User: The target is alpha-ribazole phosphatase.

Target sequence: MEIYLVRHTETVCEKGICYGQSDVGIREPYDAVFECILNQLPQDAILYSSPLQRCTVLAKHILENTEIDFIIEDSRLKEMNFGDWELKSWDAIPQEALNPWMEDFVNVRVPNGESFVDLNDRVLDFLDNKLAREIKKPVIIVAHAGVIRSFLCKINDLPLKDAFQNKVNYGDVIKIEI

Starting minibinder: MRRFRFRLAYLYGLTLVFVADSVEDAVERFIEHSDYFDLRVVSLELLSEDEENGLYRYRARYDDGTSAVLELELED

Predicted starting complex, target first:
Amino acid sequence: MEIYLVRHTETVCEKGICYGQSDVGIREPYDAVFECILNQLPQDAILYSSPLQRCTVLAKHILENTEIDFIIEDSRLKEMNFGDWELKSWDAIPQEALNPWMEDFVNVRVPNGESFVDLNDRVLDFLDNKLAREIKKPVIIVAHAGVIRSFLCKINDLPLKDAFQNKVNYGDVIKIEI
Amino acid sequence: MRRFRFRLAYLYGLTLVFVADSVEDAVERFIEHSDYFDLRVVSLELLSEDEENGLYRYRARYDDGTSAVLELELED
């Protein structure tokens, strides 16, 4: 089964802003970067997307420019919930709050948010419920860096604490066979 | 063509987005593809309509005799 993991393109947020599940838009113009992404994707596939607008804008573009008939938006594909830290500069978060999370982002929850293991659990639930089925077509998943890193940890048998070894840039298309 | 969202009213927050010419076309496409989701929709009964906001609610009946409320929303 071929799987294409696609990270959304750059957001309207300034560099260094934490946005998590805040529903921020993508930076314009995006026509050229969307065309580059499309050229790496199959014309017919099962298309999943995070419901956050930075992903759905790209997913809708894929829908409109391929033979794909519909998008499946799944809330388990949302980025990590950064709770109280959302829409703040990383530099503005007090060190006494940030340091415990920096030392163990896997198990420490952001205040009113998620830990990385919380995100991983819902990504694994998605895999077990949606991708465990026998699928005849390639699969495209439009999502976020945290979600893609979690997925890659599962596929490559990588411990969650090492998730940032998975390089995931804006607009990346990562093809996997399983 | 116009974009329509069908929101399935259950815990997973699942939503299907179709491109269709009308509400009726979107309903037809949803039924046509429902087998992929193991839903096997046999009928959709309109429960309420808010045409001004492009919001429609249906009772979906499945081939196993169960039912659920689905929301259809016209996107801009």

Model: Every structure and outcome here is a computed prediction, not a laboratory measurement.

User: What does F18D do? Binder Phe18, on strand 2, rests against target Phe70.

Model: It is predicted to destabilize the complex, so the starting design remains the incumbent. The candidate cannot be placed reliably, leaving its contacts unknown. A negative charge probably sits poorly beside the target's Phe70 ring and acidic Asp69.

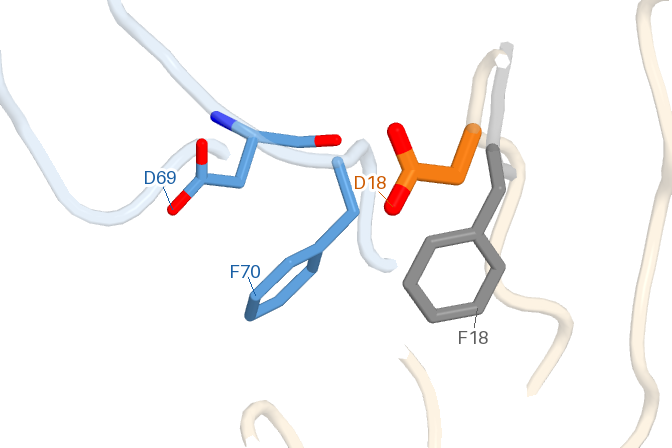
F18D near target Asp69 and Phe70, with the old side chain gray, the new one orange and target residues blue. Only one of the repeated predictions is pictured each time, with dashes for its possible hydrogen bonds; the description keeps to bonds found in a majority of the models.

User: And L16V? Leu16, on the same strand, contacts target Ile72.

Model: Predicted affinity is higher, making this the incumbent. Val16 lies against target Phe70, and binder Asp38 gains a salt bridge to target Lys130. Beta-branched valine favors strands and may steady this one while keeping it hydrophobic.

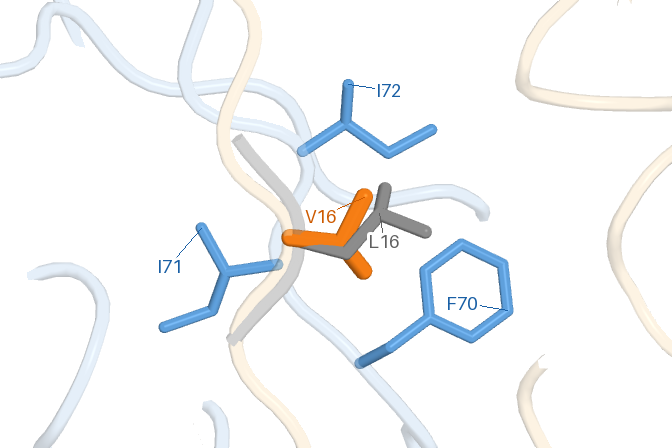
L16V beside target Phe70, Ile71 and Ile72.

User: What about T15A+H33N? Binder Thr15 pairs its backbone with target Glu73, and His33, on helix 1, touches target Phe70.

Model: The pair is predicted to be tolerated, without gain, so the incumbent stays. Ala15 and Asn33 keep those contacts. A backbone hydrogen bond needs no particular side chain, which may explain the tolerance at 15.

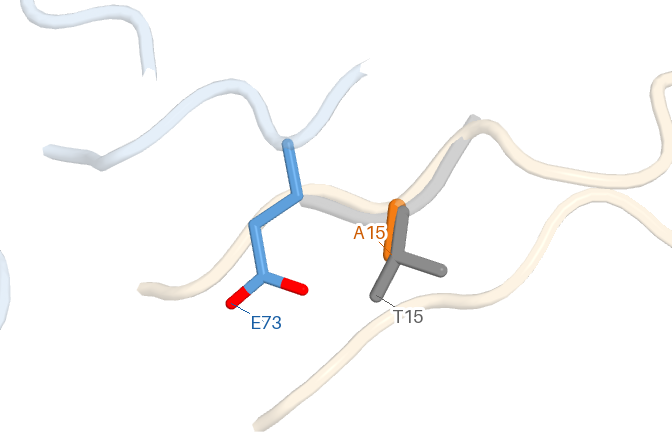
T15A beside target Glu73.

User: How does R5E+R7Q+E75Y fare? Strand 1 residues Arg5 and Arg7 form salt bridges with target Glu64 and Glu73, respectively. Both lie near target Lys60, which pairs with binder loop residue Glu75.

Model: Predicted affinity is about level, and the incumbent holds. Glu5 now pairs with Lys60, Gln7 only grazes it, and Tyr75 makes no lasting contact. Binder Gly13 gains hydrogen bonding to target Ser75. These gains and reduced repulsion may offset the lost bridges.

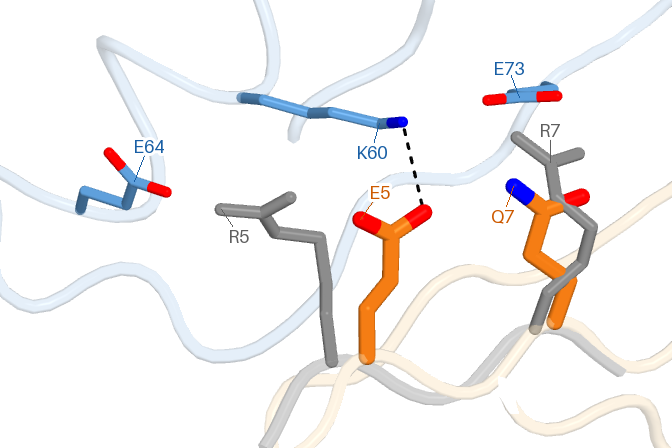
R5E+R7Q near target Lys60, Glu64 and Glu73.

User: And R5K alone? Binder Arg5 leans on target Lys60 while bridging to Glu64.

Model: It performs comparably in silico and is not kept. Lys5 merely brushes target Glu73, suggesting that this bridge contributes little overall.

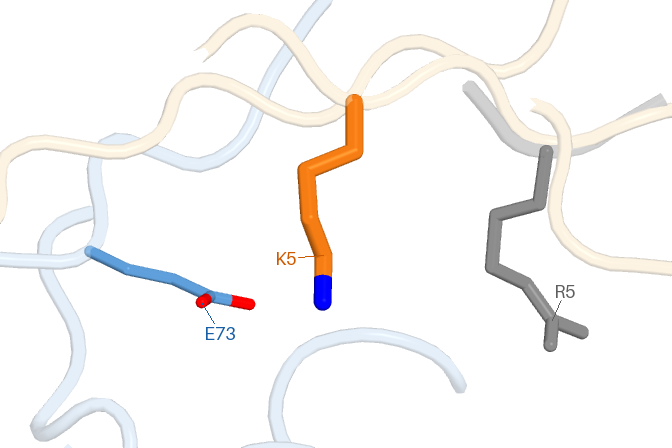
R5K near target Glu73, with the old binder overlaid on the new pose.

User: What about F18I+Y62L? Binder Phe18 contacts target Phe70, while Tyr62, on strand 4, has no consistent target contact.

Model: This candidate outperforms the incumbent in silico and replaces it. Ile18 only skims target Asp69 and Phe70, Leu62 stays off the interface, and binder Val16 loses its Phe70 contact. However, binder Val19 gains a backbone hydrogen bond to Asp69, Thr15 meets target Glu73, and Asp35 bridges to target Arg133. Isoleucine may improve strand pairing, though the two replacements cannot be separated.

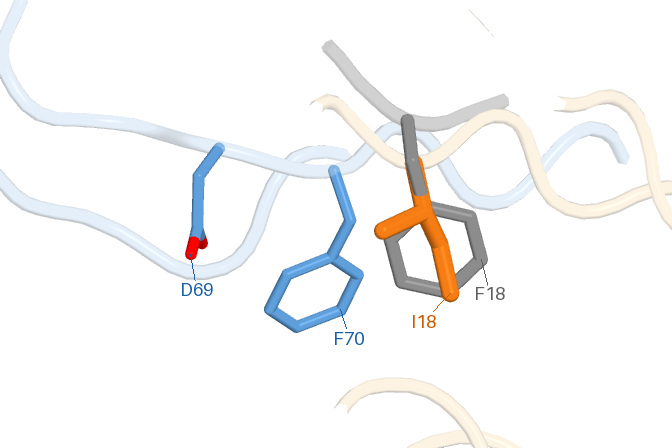
F18I beside target Asp69 and Phe70.

User: How about L14V+R29K+R61S? Leu14, on strand 2, touches target Asp74. Helix residue Arg29 bridges to target Asp69, and Arg61, on strand 4, has no regular target partner.

Model: The candidate is predicted to bind more tightly, and all three replacements carry forward. Val14 lightly touches target Ile72, Glu73 and Asp74, Lys29 keeps the bridge, and Ser61 remains uninvolved. Binder Thr15 loses its packing against Glu73. The contacts do not explain the gain, although valine's strand preference may contribute.

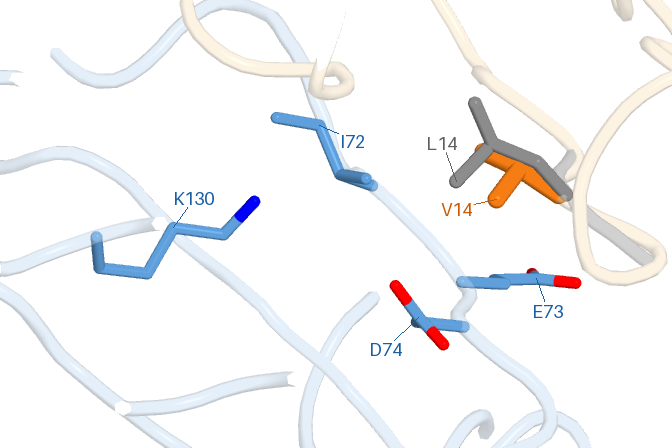
L14V near target Ile72, Glu73, Asp74 and Lys130.

User: What does Y36R+L39V do? Helix residue Tyr36 nestles against target Ile46, Phe70 and Ile135, with a backbone-mediated hydrogen bond to Tyr48. Binder loop residue Leu39 grazes target Arg133.

Model: Predicted affinity is far lower, so the incumbent stays. Arg36 trades those contacts for a backbone-mediated hydrogen bond to target Lys130, and Val39 has no stable contact. Binder Asp35 loses its bridge, though Ile18 gains packing against Phe70. Putting a charge where a ring covers a hydrophobic patch is the likeliest cause, but L39V may share responsibility.

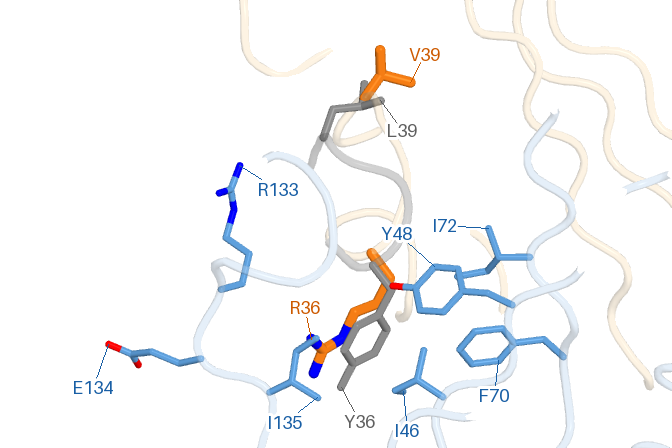
Y36R+L39V near target Ile46, Tyr48, Phe70, Arg133 and Ile135.

User: And G13A+F37W, both in binder loops? Gly13 brushes target Glu73 and Ser75, and Phe37 covers target Phe70 and Ile72.

Model: The pair underperforms in silico and is dropped. Ala13 hydrogen-bonds to Ser75 and Trp37 keeps phenylalanine's partners, but binder Tyr36 loses its contacts with target Tyr48 and Ile135. The larger ring may crowd the site, or alanine may strain its loop.

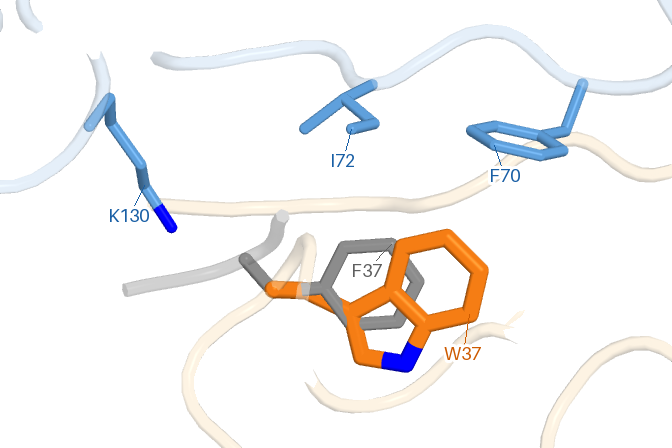
F37W beside target Phe70, Ile72 and Lys130.

User: What about V19L? Val19, on strand 2, touches target Leu63 and Asp69 and bonds to the latter's backbone.

Model: It is predicted to be tolerated, leaving the incumbent in place. Leu19 keeps these contacts and reaches target Glu64, while binder Arg3 and Val17 gain packing. Binder Tyr36 again loses target Tyr48 and Ile135, so gains and losses may cancel.

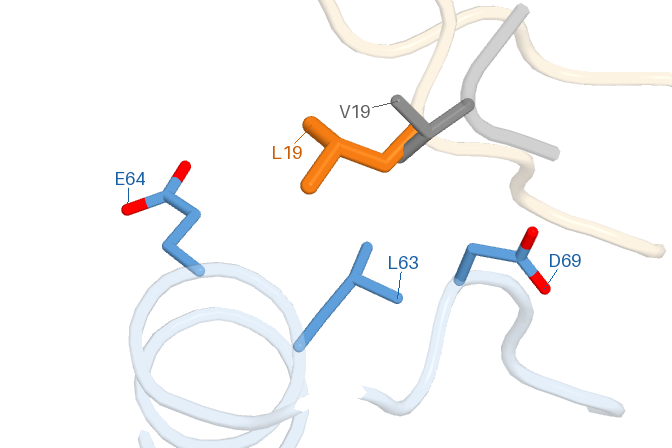
V19L beside target Leu63, Glu64 and Asp69.

User: How does I18Q+F37D fare? Binder Ile18 skims target Asp69 and Phe70, and Phe37 rests on target Phe70 and Ile72.

Model: Predicted affinity hardly changes, and neither replacement is kept. Gln18 hydrogen-bonds to Asp69, and Asp37 bridges to target Arg76 and Lys130. Binder Lys29 loses its bridge, and Phe70 loses binder Tyr36 but regains Val16. The new polar contacts plausibly compensate for lost aromatic packing.

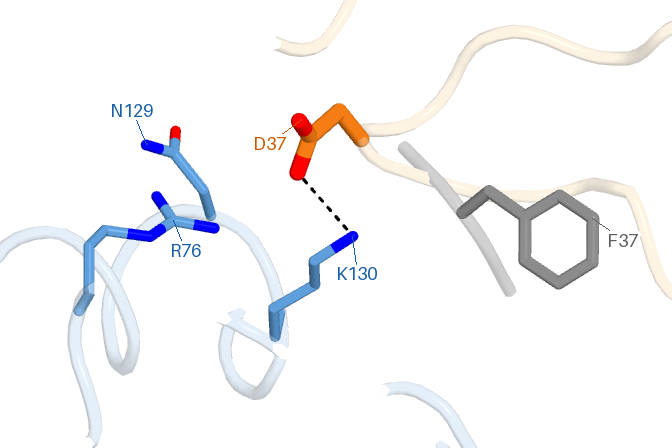
F37D near target Arg76, Asn129 and Lys130, with the old binder overlaid on the new pose.

User: And V14Y? Binder Val14 has only glancing contact with target Ile72, Glu73 and Asp74.

Model: This candidate is predicted to bind more weakly, so valine stays. Tyr14 presses against target Ile72 and Lys130 and hydrogen-bonds to the lysine. Yet binder Lys29 loses its bridge, and Tyr36 loses target Tyr48 and Ile135. Accommodating the bulky ring may shift the binder unfavorably.

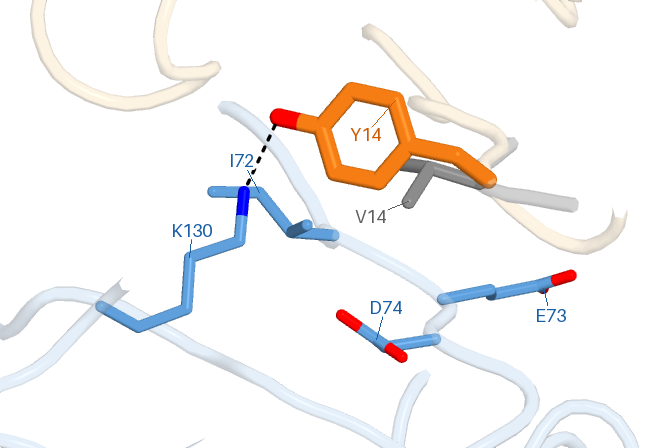
V14Y beside target Ile72, Glu73, Asp74 and Lys130.

User: What about R3W+V17M+D38E? Binder loop residue Arg3 bridges to target Glu64 near Lys60. Val17 pairs backbones with target Ile71, and loop residue Asp38 bridges to target Arg76 and Lys130 near Asp74.

Model: It roughly matches the incumbent in silico and is set aside. Trp3 lies across target Lys60, Leu63, Glu64 and Ile71. Met17 adds packing against target Ile71 and Glu73, and Glu38 keeps the bridges while reaching target Asn129 and Arg133. Losing binder Val19's backbone bond and the bridges from Arg3, Lys29 and Asp35 may cancel those additions.

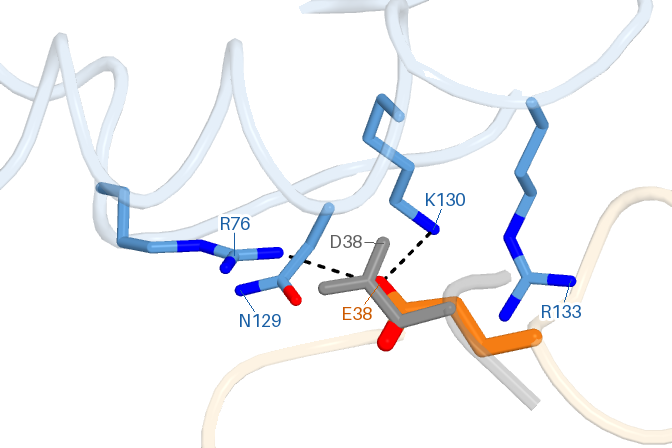
D38E near target Arg76, Asn129, Lys130 and Arg133.

User: What does D35R do? Asp35, on the binder's helix, has a salt bridge and a backbone-mediated hydrogen bond with target Arg133.

Model: It is predicted to stabilize the complex greatly, and the candidate becomes the incumbent. Arg35 scarcely touches Arg133. Binder Arg5 switches from target Glu73 to Glu64, Arg7 picks up Glu73, and Val16 regains target Phe70. Binder Arg3 leaves target Glu64 and the like-charged Lys60. The local contacts do not explain the gain, which may reflect this wider resettling.

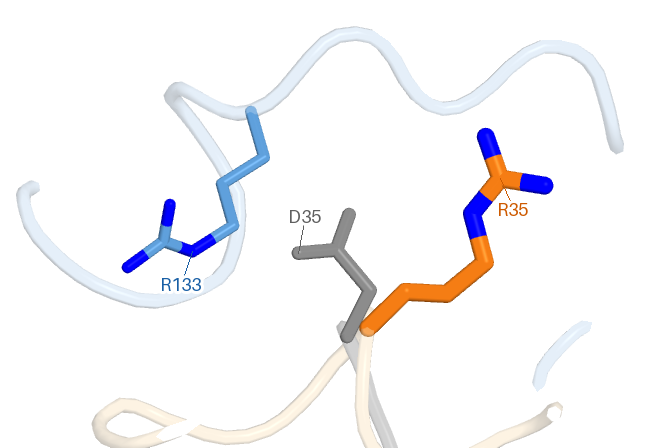
D35R beside target Arg133.

User: And R5N+Y10L+V19L? Binder Arg5 bridges to target Glu64, Tyr10 on strand 1 has no persistent target contact, and Val19 meets target Leu63 and Asp69.

Model: The combination is predicted to be damaging, and the incumbent stands. Asn5 and Leu10 make no lasting contacts, while Leu19 keeps valine's. Binder Arg3 returns to Glu64 near target Lys60, Arg7 loses its bridge, and Val16 and Ile18 lose target Phe70. These shifts may explain the decline, but no single replacement can be blamed.

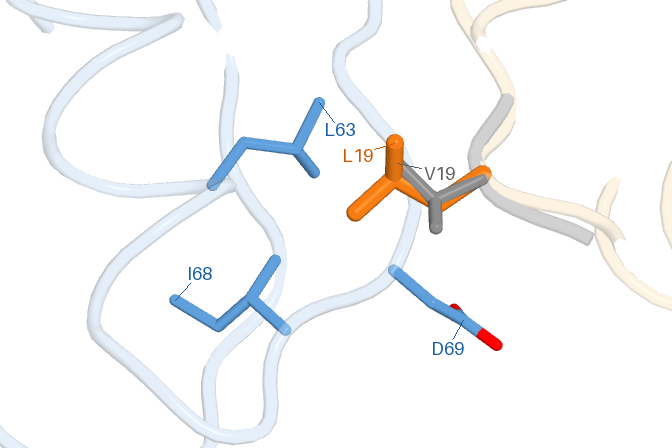
V19L near target Leu63, Ile68 and Asp69.

User: Which design is best overall, and what does this target want?

Model: The best carries L14V+L16V+F18I+R29K+D35R+R61S+Y62L. Its predicted affinity is far higher than the starting design's, and its interface is modelled with confidence.

Final sequence: MRRFRFRLAYLYGVTVVIVADSVEDAVEKFIEHSRYFDLRVVSLELLSEDEENGLYRYRASLDDGTSAVLELELED

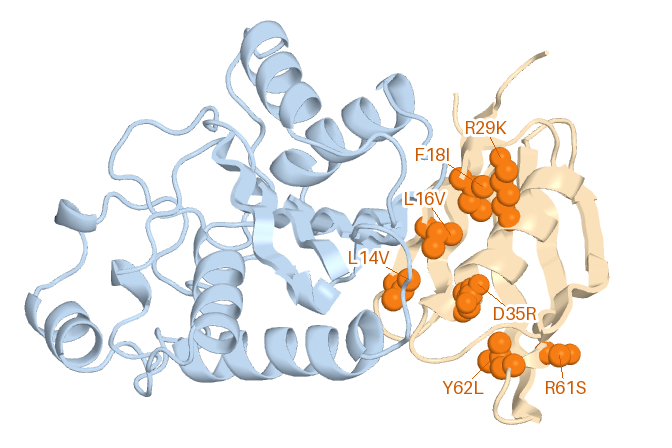
The final complex, with the target pale blue, the binder pale orange and side chains that differ from the start as orange spheres.

The predictions favor backbone pairing, with binder Gly13, Thr15, Val17 and Val19 bonding to target Ser75, Glu73, Ile71 and Asp69, respectively. Along this strand, they favor beta-branched hydrophobic side chains at 14, 16 and 18. Binder Val16, Ile18, His33 and Phe37 cover the target's Phe70 and Ile72 patch, while aromatic Tyr36 meets target Ile46 and Ile135.

Around that core, the favored design matches charges: binder Arg5, Arg7 and Lys29 face target Glu64, Glu73 and Asp69, and Asp38 faces target Arg76 and Lys130. Several such bridges appear exchangeable, and arginine is strongly preferred to aspartate at 35 despite forfeiting one.

The predictions argue against aspartate at binder position 18 and tyrosine at 14. They also disfavor the combinations G13A+F37W, R5N+Y10L+V19L and especially Y36R+L39V. Extra contacts from a larger side chain bring no predicted benefit here when others are lost in exchange.